Designing a nanobody against a charged helical face of FlgN

How does a protein grip a helical surface where charged and oily side chains lie side by side? Any charge it covers loses water and needs a partner, while the nonpolar groups next door call for close packing. That was the problem posed by this site on the flagellar protein FlgN from Pontibacter. All structures and binding outcomes here were computed, and none was measured.

The target sequence was: MENLVEYLDESLVPLEEKTKTYLDVEHNIRLLEVELLSLQSIRPDFSPDSQDAEQSASAGNLSRKLNDKEKRLAELVEYYKALRQEVINMLPETNRLFELNLGYGPSMVGYFTIDPETHQPLPEPVLRIVH

The starting nanobody was: QVQLAETGGGLVQPGGARTLSCAASESISKFIFMGWYRQAPGKPRELVAEIFISGSTKYGDSLKGRFTISRDNAANTVNLQMNNLAPEDTALYYCNAERLPPGDWHEYWGQGTQVTVSS

Predicted structure:
Amino acid sequence: MENLVEYLDESLVPLEEKTKTYLDVEHNIRLLEVELLSLQSIRPDFSPDSQDAEQSASAGNLSRKLNDKEKRLAELVEYYKALRQEVINMLPETNRLFELNLGYGPSMVGYFTIDPETHQPLPEPVLRIVH
Amino acid sequence: QVQLAETGGGLVQPGGARTLSCAASESISKFIFMGWYRQAPGKPRELVAEIFISGSTKYGDSLKGRFTISRDNAANTVNLQMNNLAPEDTALYYCNAERLPPGDWHEYWGQGTQVTVSS
Repeated sequence: MENLVEYLDESLVPLEEKTKTYLDVEHNIRLLEVELLSLQSIRPDFSPDSQDAEQSASAGNLSRKLNDKEKRLAELVEYYKALRQEVINMLPETNRLFELNLGYGPSMVGYFTIDPETHQPLPEPVLRIVH
Repeated sequence: QVQLAETGGGLVQPGGARTLSCAASESISKFIFMGWYRQAPGKPRELVAEIFISGSTKYGDSLKGRFTISRDNAANTVNLQMNNLAPEDTALYYCNAERLPPGDWHEYWGQGTQVTVSS
């Protein structure tokens, strides 16, 4: 038997790289969502009839920050969807886990259409990444 | 620290073409976007083009169709092809990028490269 600790299947290196990128983008999406929720919880108390130029300028600046971050989130979500599909397409088989080195020890990735415990079809296929 | 370096500026005649390149000191795959801004004397800096990590692009209002932004992963550059240049395109052109975590969320600017369109 070969020693699994000594090497990775070279045919899985592209999948390993894509999965790392996929997880990095997922993390960035979560961070940005938290940041957006924090910014959105700041009520704009600026009335349309406000005569305070500093309050009006502050409201405009906040609106630009929100728009910029919403754009960034949309771009990351589209990239994330593409990465998910690429990971799925790179898997050699469905309904099987493959061991990958994601930089922090062994991880497992698989795309499932059948529940492995009940052997029944899943309502929706699932991409599983286990650490 | 990320450094951005622009090349390709210079003097060009009206109707001419030019390609600007922006090289980064890190892999360009680490940026959520890279792009180009320009500033003519006496005018505010304005967006020319951006290319996002998804591959989507955004252009300044009247610039679409004459200018094309693209990514060259092998050269590790983001390029701006400019066609049918007019005197109104005379400006200092800056490369701009924003890095993804891990690392700092930080916006980087190049020093700029001058494009001058004159008869």

Numbering ran sequentially along each chain, without an antibody scheme. In the binder's CDR1 loop, Ile32 rested against target Arg72 and Leu76. In CDR2, Phe52 lay against target Lys71 and Glu75, Ile53 met Tyr79, and Ser54 and Ser56 both hydrogen bonded to Glu75. In CDR3, Glu98 formed a salt bridge with target Arg72, and the backbone of Pro101 hydrogen bonded to target Asn28. Each trial made swaps in the incumbent, the best binder design up to that point.

Trial 1 swapped Ser54 to Thr, and the variant scored below the incumbent. Serine had hydrogen bonded to target Glu75. Threonine kept a hydroxyl and added a methyl branch, which may have fitted poorly here, but there was no reliable bound model to confirm that.

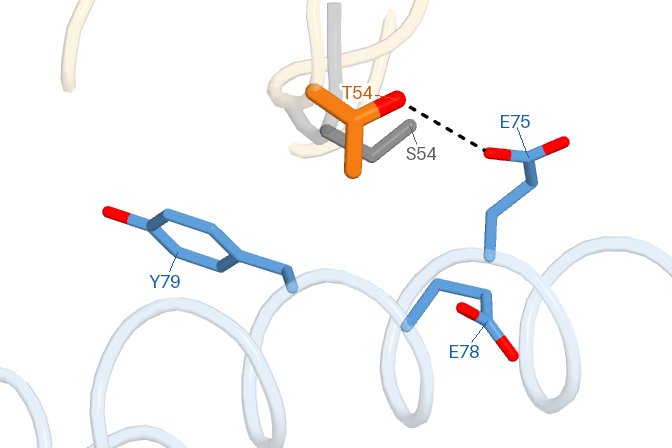
Ser54 to Thr is shown beside target Glu75, Glu78 and Tyr79, with the old side chain gray, the new one orange and the target residues blue. These views use one predicted model apiece and draw its polar contacts as dashes; some don't hold up in repeat predictions, and the text doesn't count them.

Trial 2 combined Ile32 to Ala, Phe52 to Val, Ser56 to Asn and Pro101 to Phe. The result was expected to be a weaker binder, and its placement was uncertain. Shrinking residues 32 and 52 plausibly cost packing along the target helix, though no single swap could be blamed.

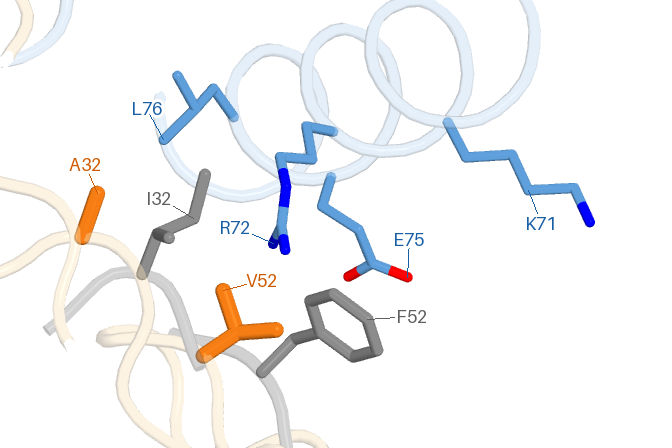
Ile32 to Ala and Phe52 to Val are shown with target Lys71, Arg72, Glu75 and Leu76.

In trial 3, Ile32 to Val, Phe33 to Arg and Ser56 to Thr together scored below the incumbent. Phe33, in CDR1, had grazed target Arg72, so an arginine there may have met repulsion, while valine offered less surface to target Leu76. The model gave no dependable new contacts.

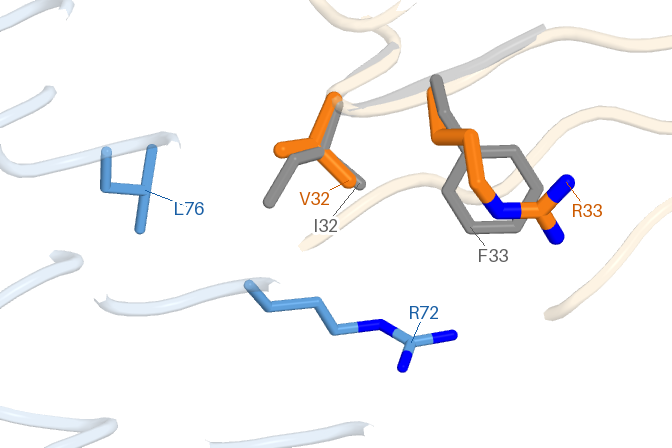
Ile32 to Val and Phe33 to Arg are laid onto the incumbent's pose near target Arg72 and Leu76.

Trial 4 changed Glu107 to Gln in CDR3. This design was expected to be a stronger binder and became the incumbent. The glutamate had made no lasting contact, whereas the glutamine brushed target Arg72. The swap removed a negative charge with little change in size, but so faint a contact did not explain the gain.

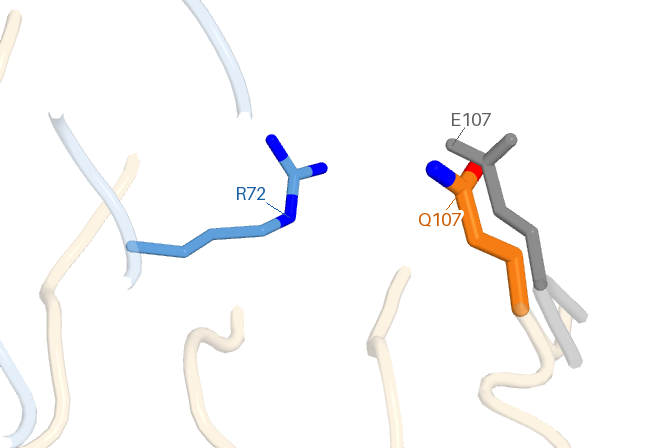
Glu107 to Gln is shown with target Arg72.

Trial 5 tested Ser56 to Thr alone, and it scored below the incumbent. The serine had hydrogen bonded to target Glu75, and the variant could not be placed with confidence. Perhaps the branch made it harder to aim the hydroxyl at the carboxylate.

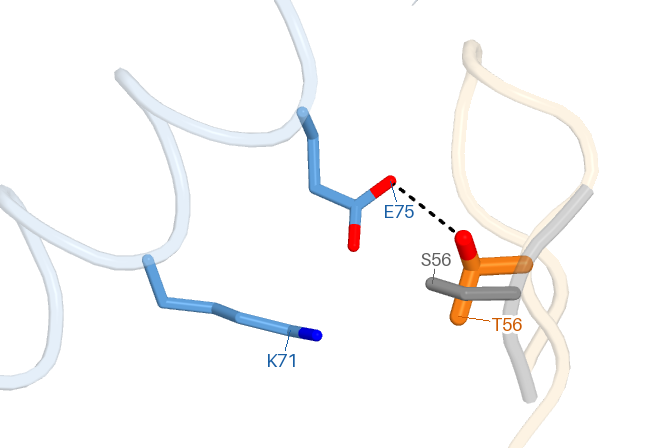
Ser56 to Thr is shown with target Lys71 and Glu75.

Trial 6 brought Ile32 to Leu, Phe52 to His and Pro101 to Leu. It scored about level with the incumbent and was not kept. The nanobody sat differently: residue 32 left target Arg72 and Leu76 for Glu33, and residue 52 left target Lys71 and Glu75 for Leu73. Residue 101 traded a light touch on target Asn28 for light touches on Glu26, Arg30 and Tyr80. A similar outcome thus concealed a different interface.

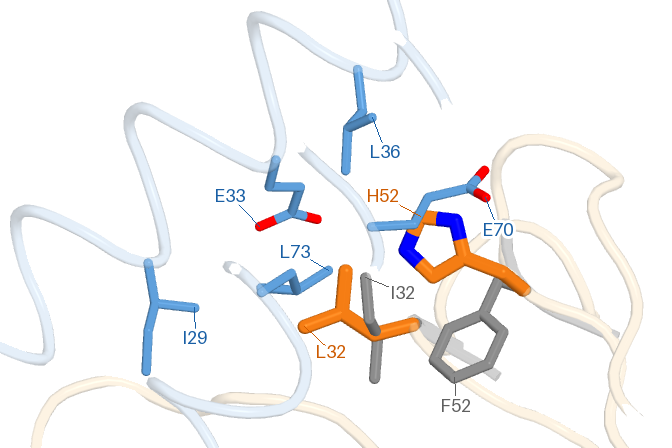
Ile32 to Leu and Phe52 to His are shown with the old binder laid onto the new pose, near target Ile29, Glu33, Leu36, Glu70 and Leu73.

Trial 7 repeated Ser54 to Thr, now alongside Gln107, and the variant was expected to be a much weaker binder. Once again, a complex with serine bonded to target Glu75 gave way to an uncertain one. The change in CDR3 had not made threonine acceptable.

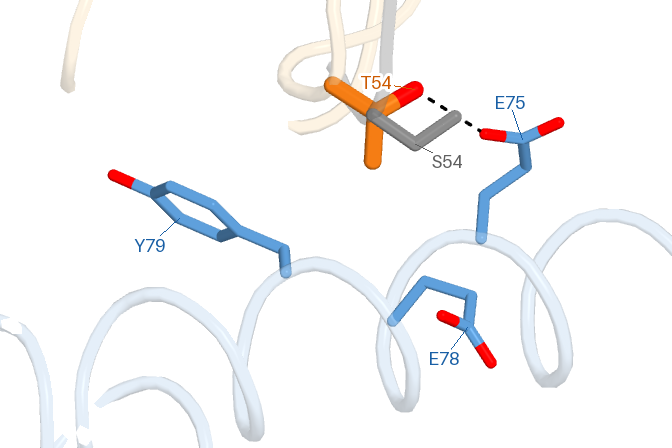
Ser54 to Thr is shown with target Glu75, Glu78 and Tyr79.

Trial 8 joined Phe52 to Ser, Ser54 to Thr, Ser56 to Asn and Asp104 to Ile. It scored far above the incumbent, and all four swaps were carried forward. Where Phe52 had only packed, Ser52 hydrogen bonded to target Glu75 as well as lying against it. Thr54 and Asn56 each bonded to both Glu75 and Glu78 of the target, where the serines had bonded only to Glu75. Thr54 also made a backbone hydrogen bond to Glu75 and nestled against both glutamates and Tyr79. Residue 104, in CDR3, had no stable contact before or after.

The pose shifted too, so that binder Ile32 left target Arg72 and met Glu75, and binder Phe33 gained packing on target Lys71 and Glu75. Why did threonine fit now, after losing twice alone? Possibly removing the bulky ring at 52 let the loop settle around the carboxylates, which are good acceptors for hydroxyl and amide donors. The credit, however, belonged to the combination.

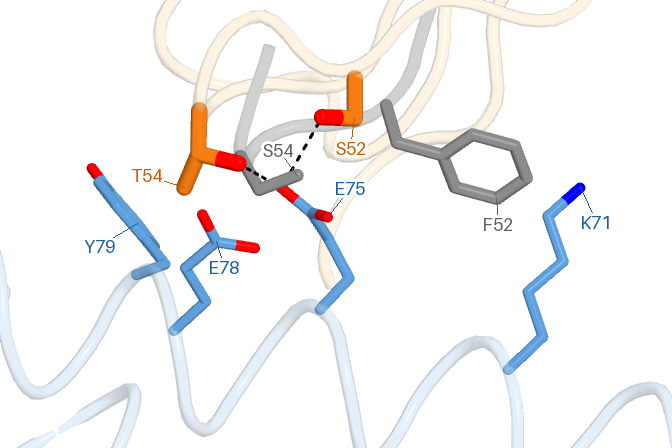
Ser54 to Thr and Phe52 to Ser are shown with target Lys71, Glu75, Glu78 and Tyr79.

Trial 9 made the swaps Phe33 to Trp, Thr54 to Ile, Leu100 to Pro and Pro102 to Asp. A much weaker binder was expected, and no convincing complex emerged. Isoleucine kept threonine's branch but lacked the hydroxyl that had served target Glu75 and Glu78. Proline may also have disrupted the packing of Leu100 on target Tyr79.

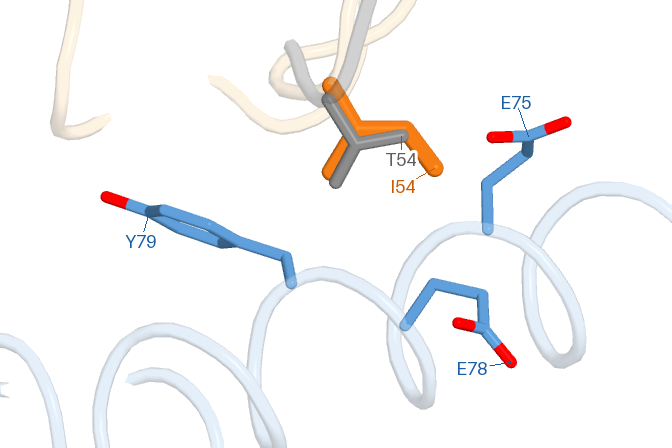
Thr54 to Ile is shown with target Glu75, Glu78 and Tyr79.

With Ile32 to Arg, Ile53 to Trp, Thr54 to Leu and Trp105 to Gln, trial 10 scored far below the incumbent. Ile32 and Trp105, the latter in CDR3, had both covered target Leu76, a job that suits polar replacements poorly. Leucine at 54, meanwhile, offered the target glutamates no side-chain donor. Either mismatch could have mattered, but the variant's position was unresolved.

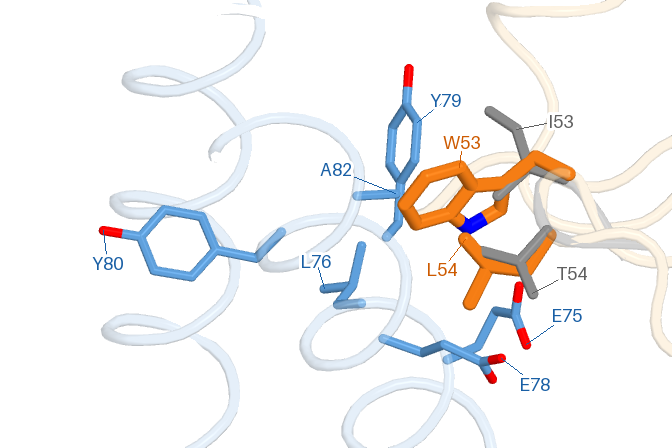
Thr54 to Leu and Ile53 to Trp are laid onto the incumbent's pose near target Glu75, Leu76, Glu78 and Tyr79.

Trial 11 introduced Ser52 to Tyr, Asn56 to Leu and Pro102 to Ser, and was expected to give a much weaker binder. No trustworthy pose was found. Returning a ring to 52 and removing the amide at 56 probably undid hydrogen bonds to target Glu75 and Glu78. Pro102 had no regular contact to lose.

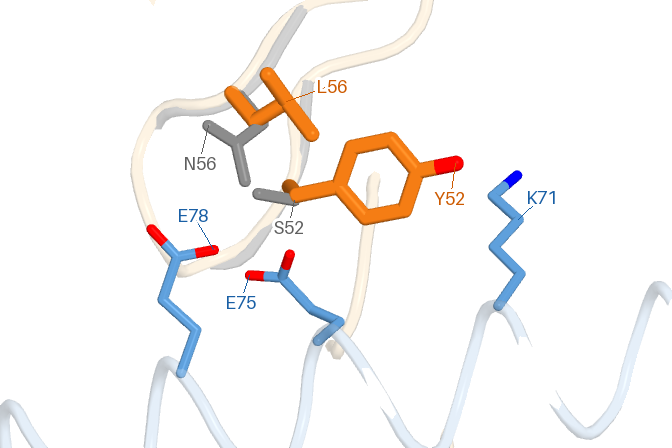
Ser52 to Tyr and Asn56 to Leu are laid onto the incumbent's pose near target Lys71, Glu75 and Glu78.

Trial 12 swapped Arg99 to Leu in CDR3 and scored below the incumbent. Neither side chain consistently reached the target, so the contacts left this loss unexplained.

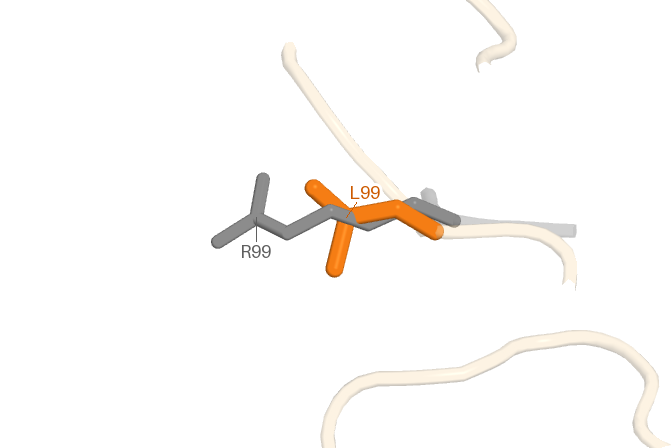
Arg99 to Leu is shown with no target residue near enough to draw.

Trial 13 combined Ile53 to Trp, Thr54 to Leu, Glu98 to Gln and Trp105 to Gln. It scored far below the incumbent, with no clear way of docking. Target Arg72 had been held by a salt bridge from Glu98 and by the ring of Trp105, and glutamine supplied neither charge nor ring. Three swaps were shared with trial 10, however, so the salt bridge's own worth remained unknown.

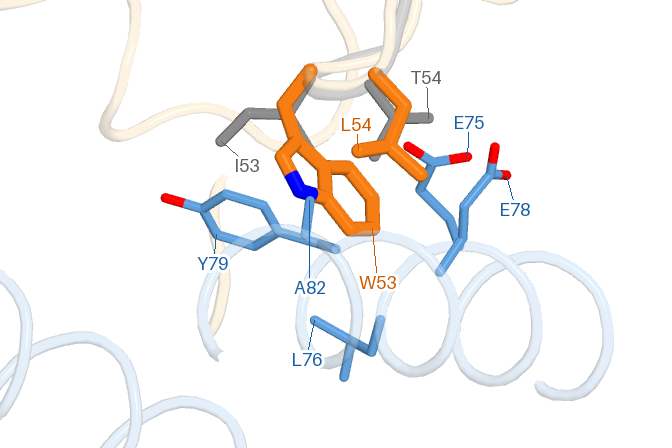
Thr54 to Leu and Ile53 to Trp are laid onto the incumbent's pose near target Glu75, Leu76, Glu78, Tyr79 and Ala82.

Trial 14 changed Ile53 to Tyr, Asn56 to Ser, Pro101 to Gly and Pro102 to Ala. The expectation was a much weaker binder. Ile53 had fitted against target Glu75 and Tyr79, where tyrosine may have been too large, and serine at 56 may have been too short to span both target glutamates. Pro101 had leaned on target Asn28. Without a secure model, these effects stayed conjectural.

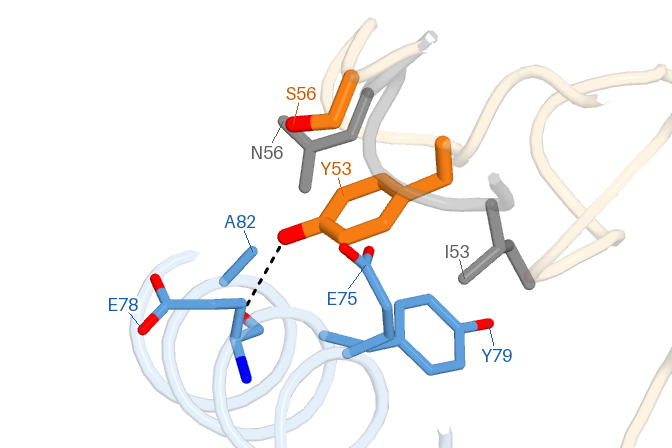
Ile53 to Tyr and Asn56 to Ser are shown with target Glu75, Glu78, Tyr79 and Ala82.

Trial 15 brought together Arg99 to Leu, Pro101 to Arg and Pro102 to Gly. It scored above the incumbent, and all three swaps were kept. None of the new residues held a steady contact, and residue 101 gave up its packing on target Asn28. Elsewhere, binder Leu100 gained packing on target Asn28 and Leu76, and binder Ile32 reached target Tyr79. Since Leu99 alone had lost ground, the two proline swaps may have helped by letting CDR3 rearrange. Removing those prolines was no guarantee, though, as trial 14 had also replaced both.

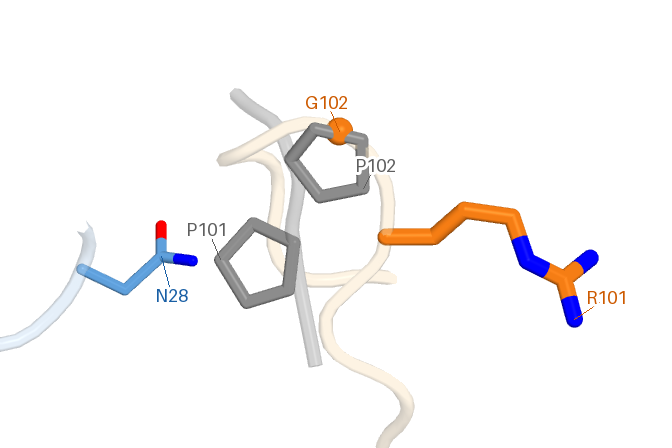
Pro101 to Arg and Pro102 to Gly are shown with target Asn28.

That design was the best overall, carrying Ser52, Thr54, Asn56, Leu99, Arg101, Gly102, Ile104 and Gln107. It was expected to be a much stronger binder than the starting nanobody, with moderate confidence in its modelled interface.

Its sequence was: QVQLAETGGGLVQPGGARTLSCAASESISKFIFMGWYRQAPGKPRELVAEISITGNTKYGDSLKGRFTISRDNAANTVNLQMNNLAPEDTALYYCNAELLRGGIWHQYWGQGTQVTVSS

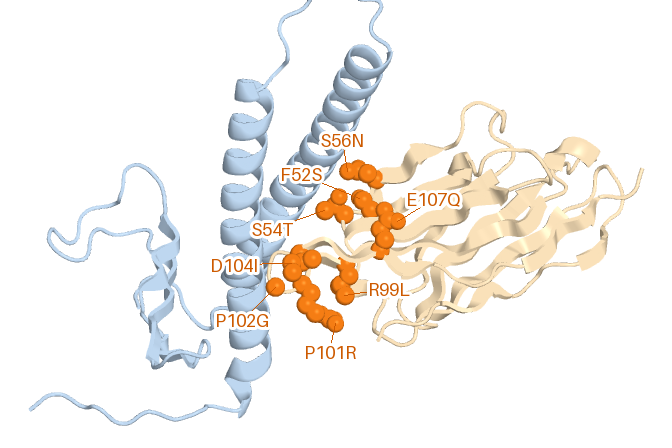
The whole final complex is shown with the target pale blue, the binder pale orange and the side chains that differ from the start as orange spheres.

What, then, did this target want? The predictions favored compact, neutral hydrogen-bond donors in CDR2, introduced as a set: Ser52, Thr54 and Asn56 around target Glu75, with the latter two also reaching Glu78. Around these they favored nonpolar packing, with binder Ile32 and Ile53 against target Tyr79, binder Phe33 along target Lys71, Arg72 and Glu75, and binder Ile32, Leu100 and Trp105 over target Leu76. The preferred model also paired acids with the target's bases, binder Glu50 with Lys71 and binder Glu98 with Arg72, though neither pair was tested alone.

The predictions disfavored combinations that put oily side chains at binder positions 54 or 56, large rings at 52 or 53 once the polar cluster had formed, or polar residues at 32 and 105. They also disfavored a lone threonine at 54 or 56 while Phe52 remained, and a lone leucine at 99. Yet Thr54 and Leu99 both appeared in the best design, so a swap that scored poorly alone was still worth trying with different neighbors.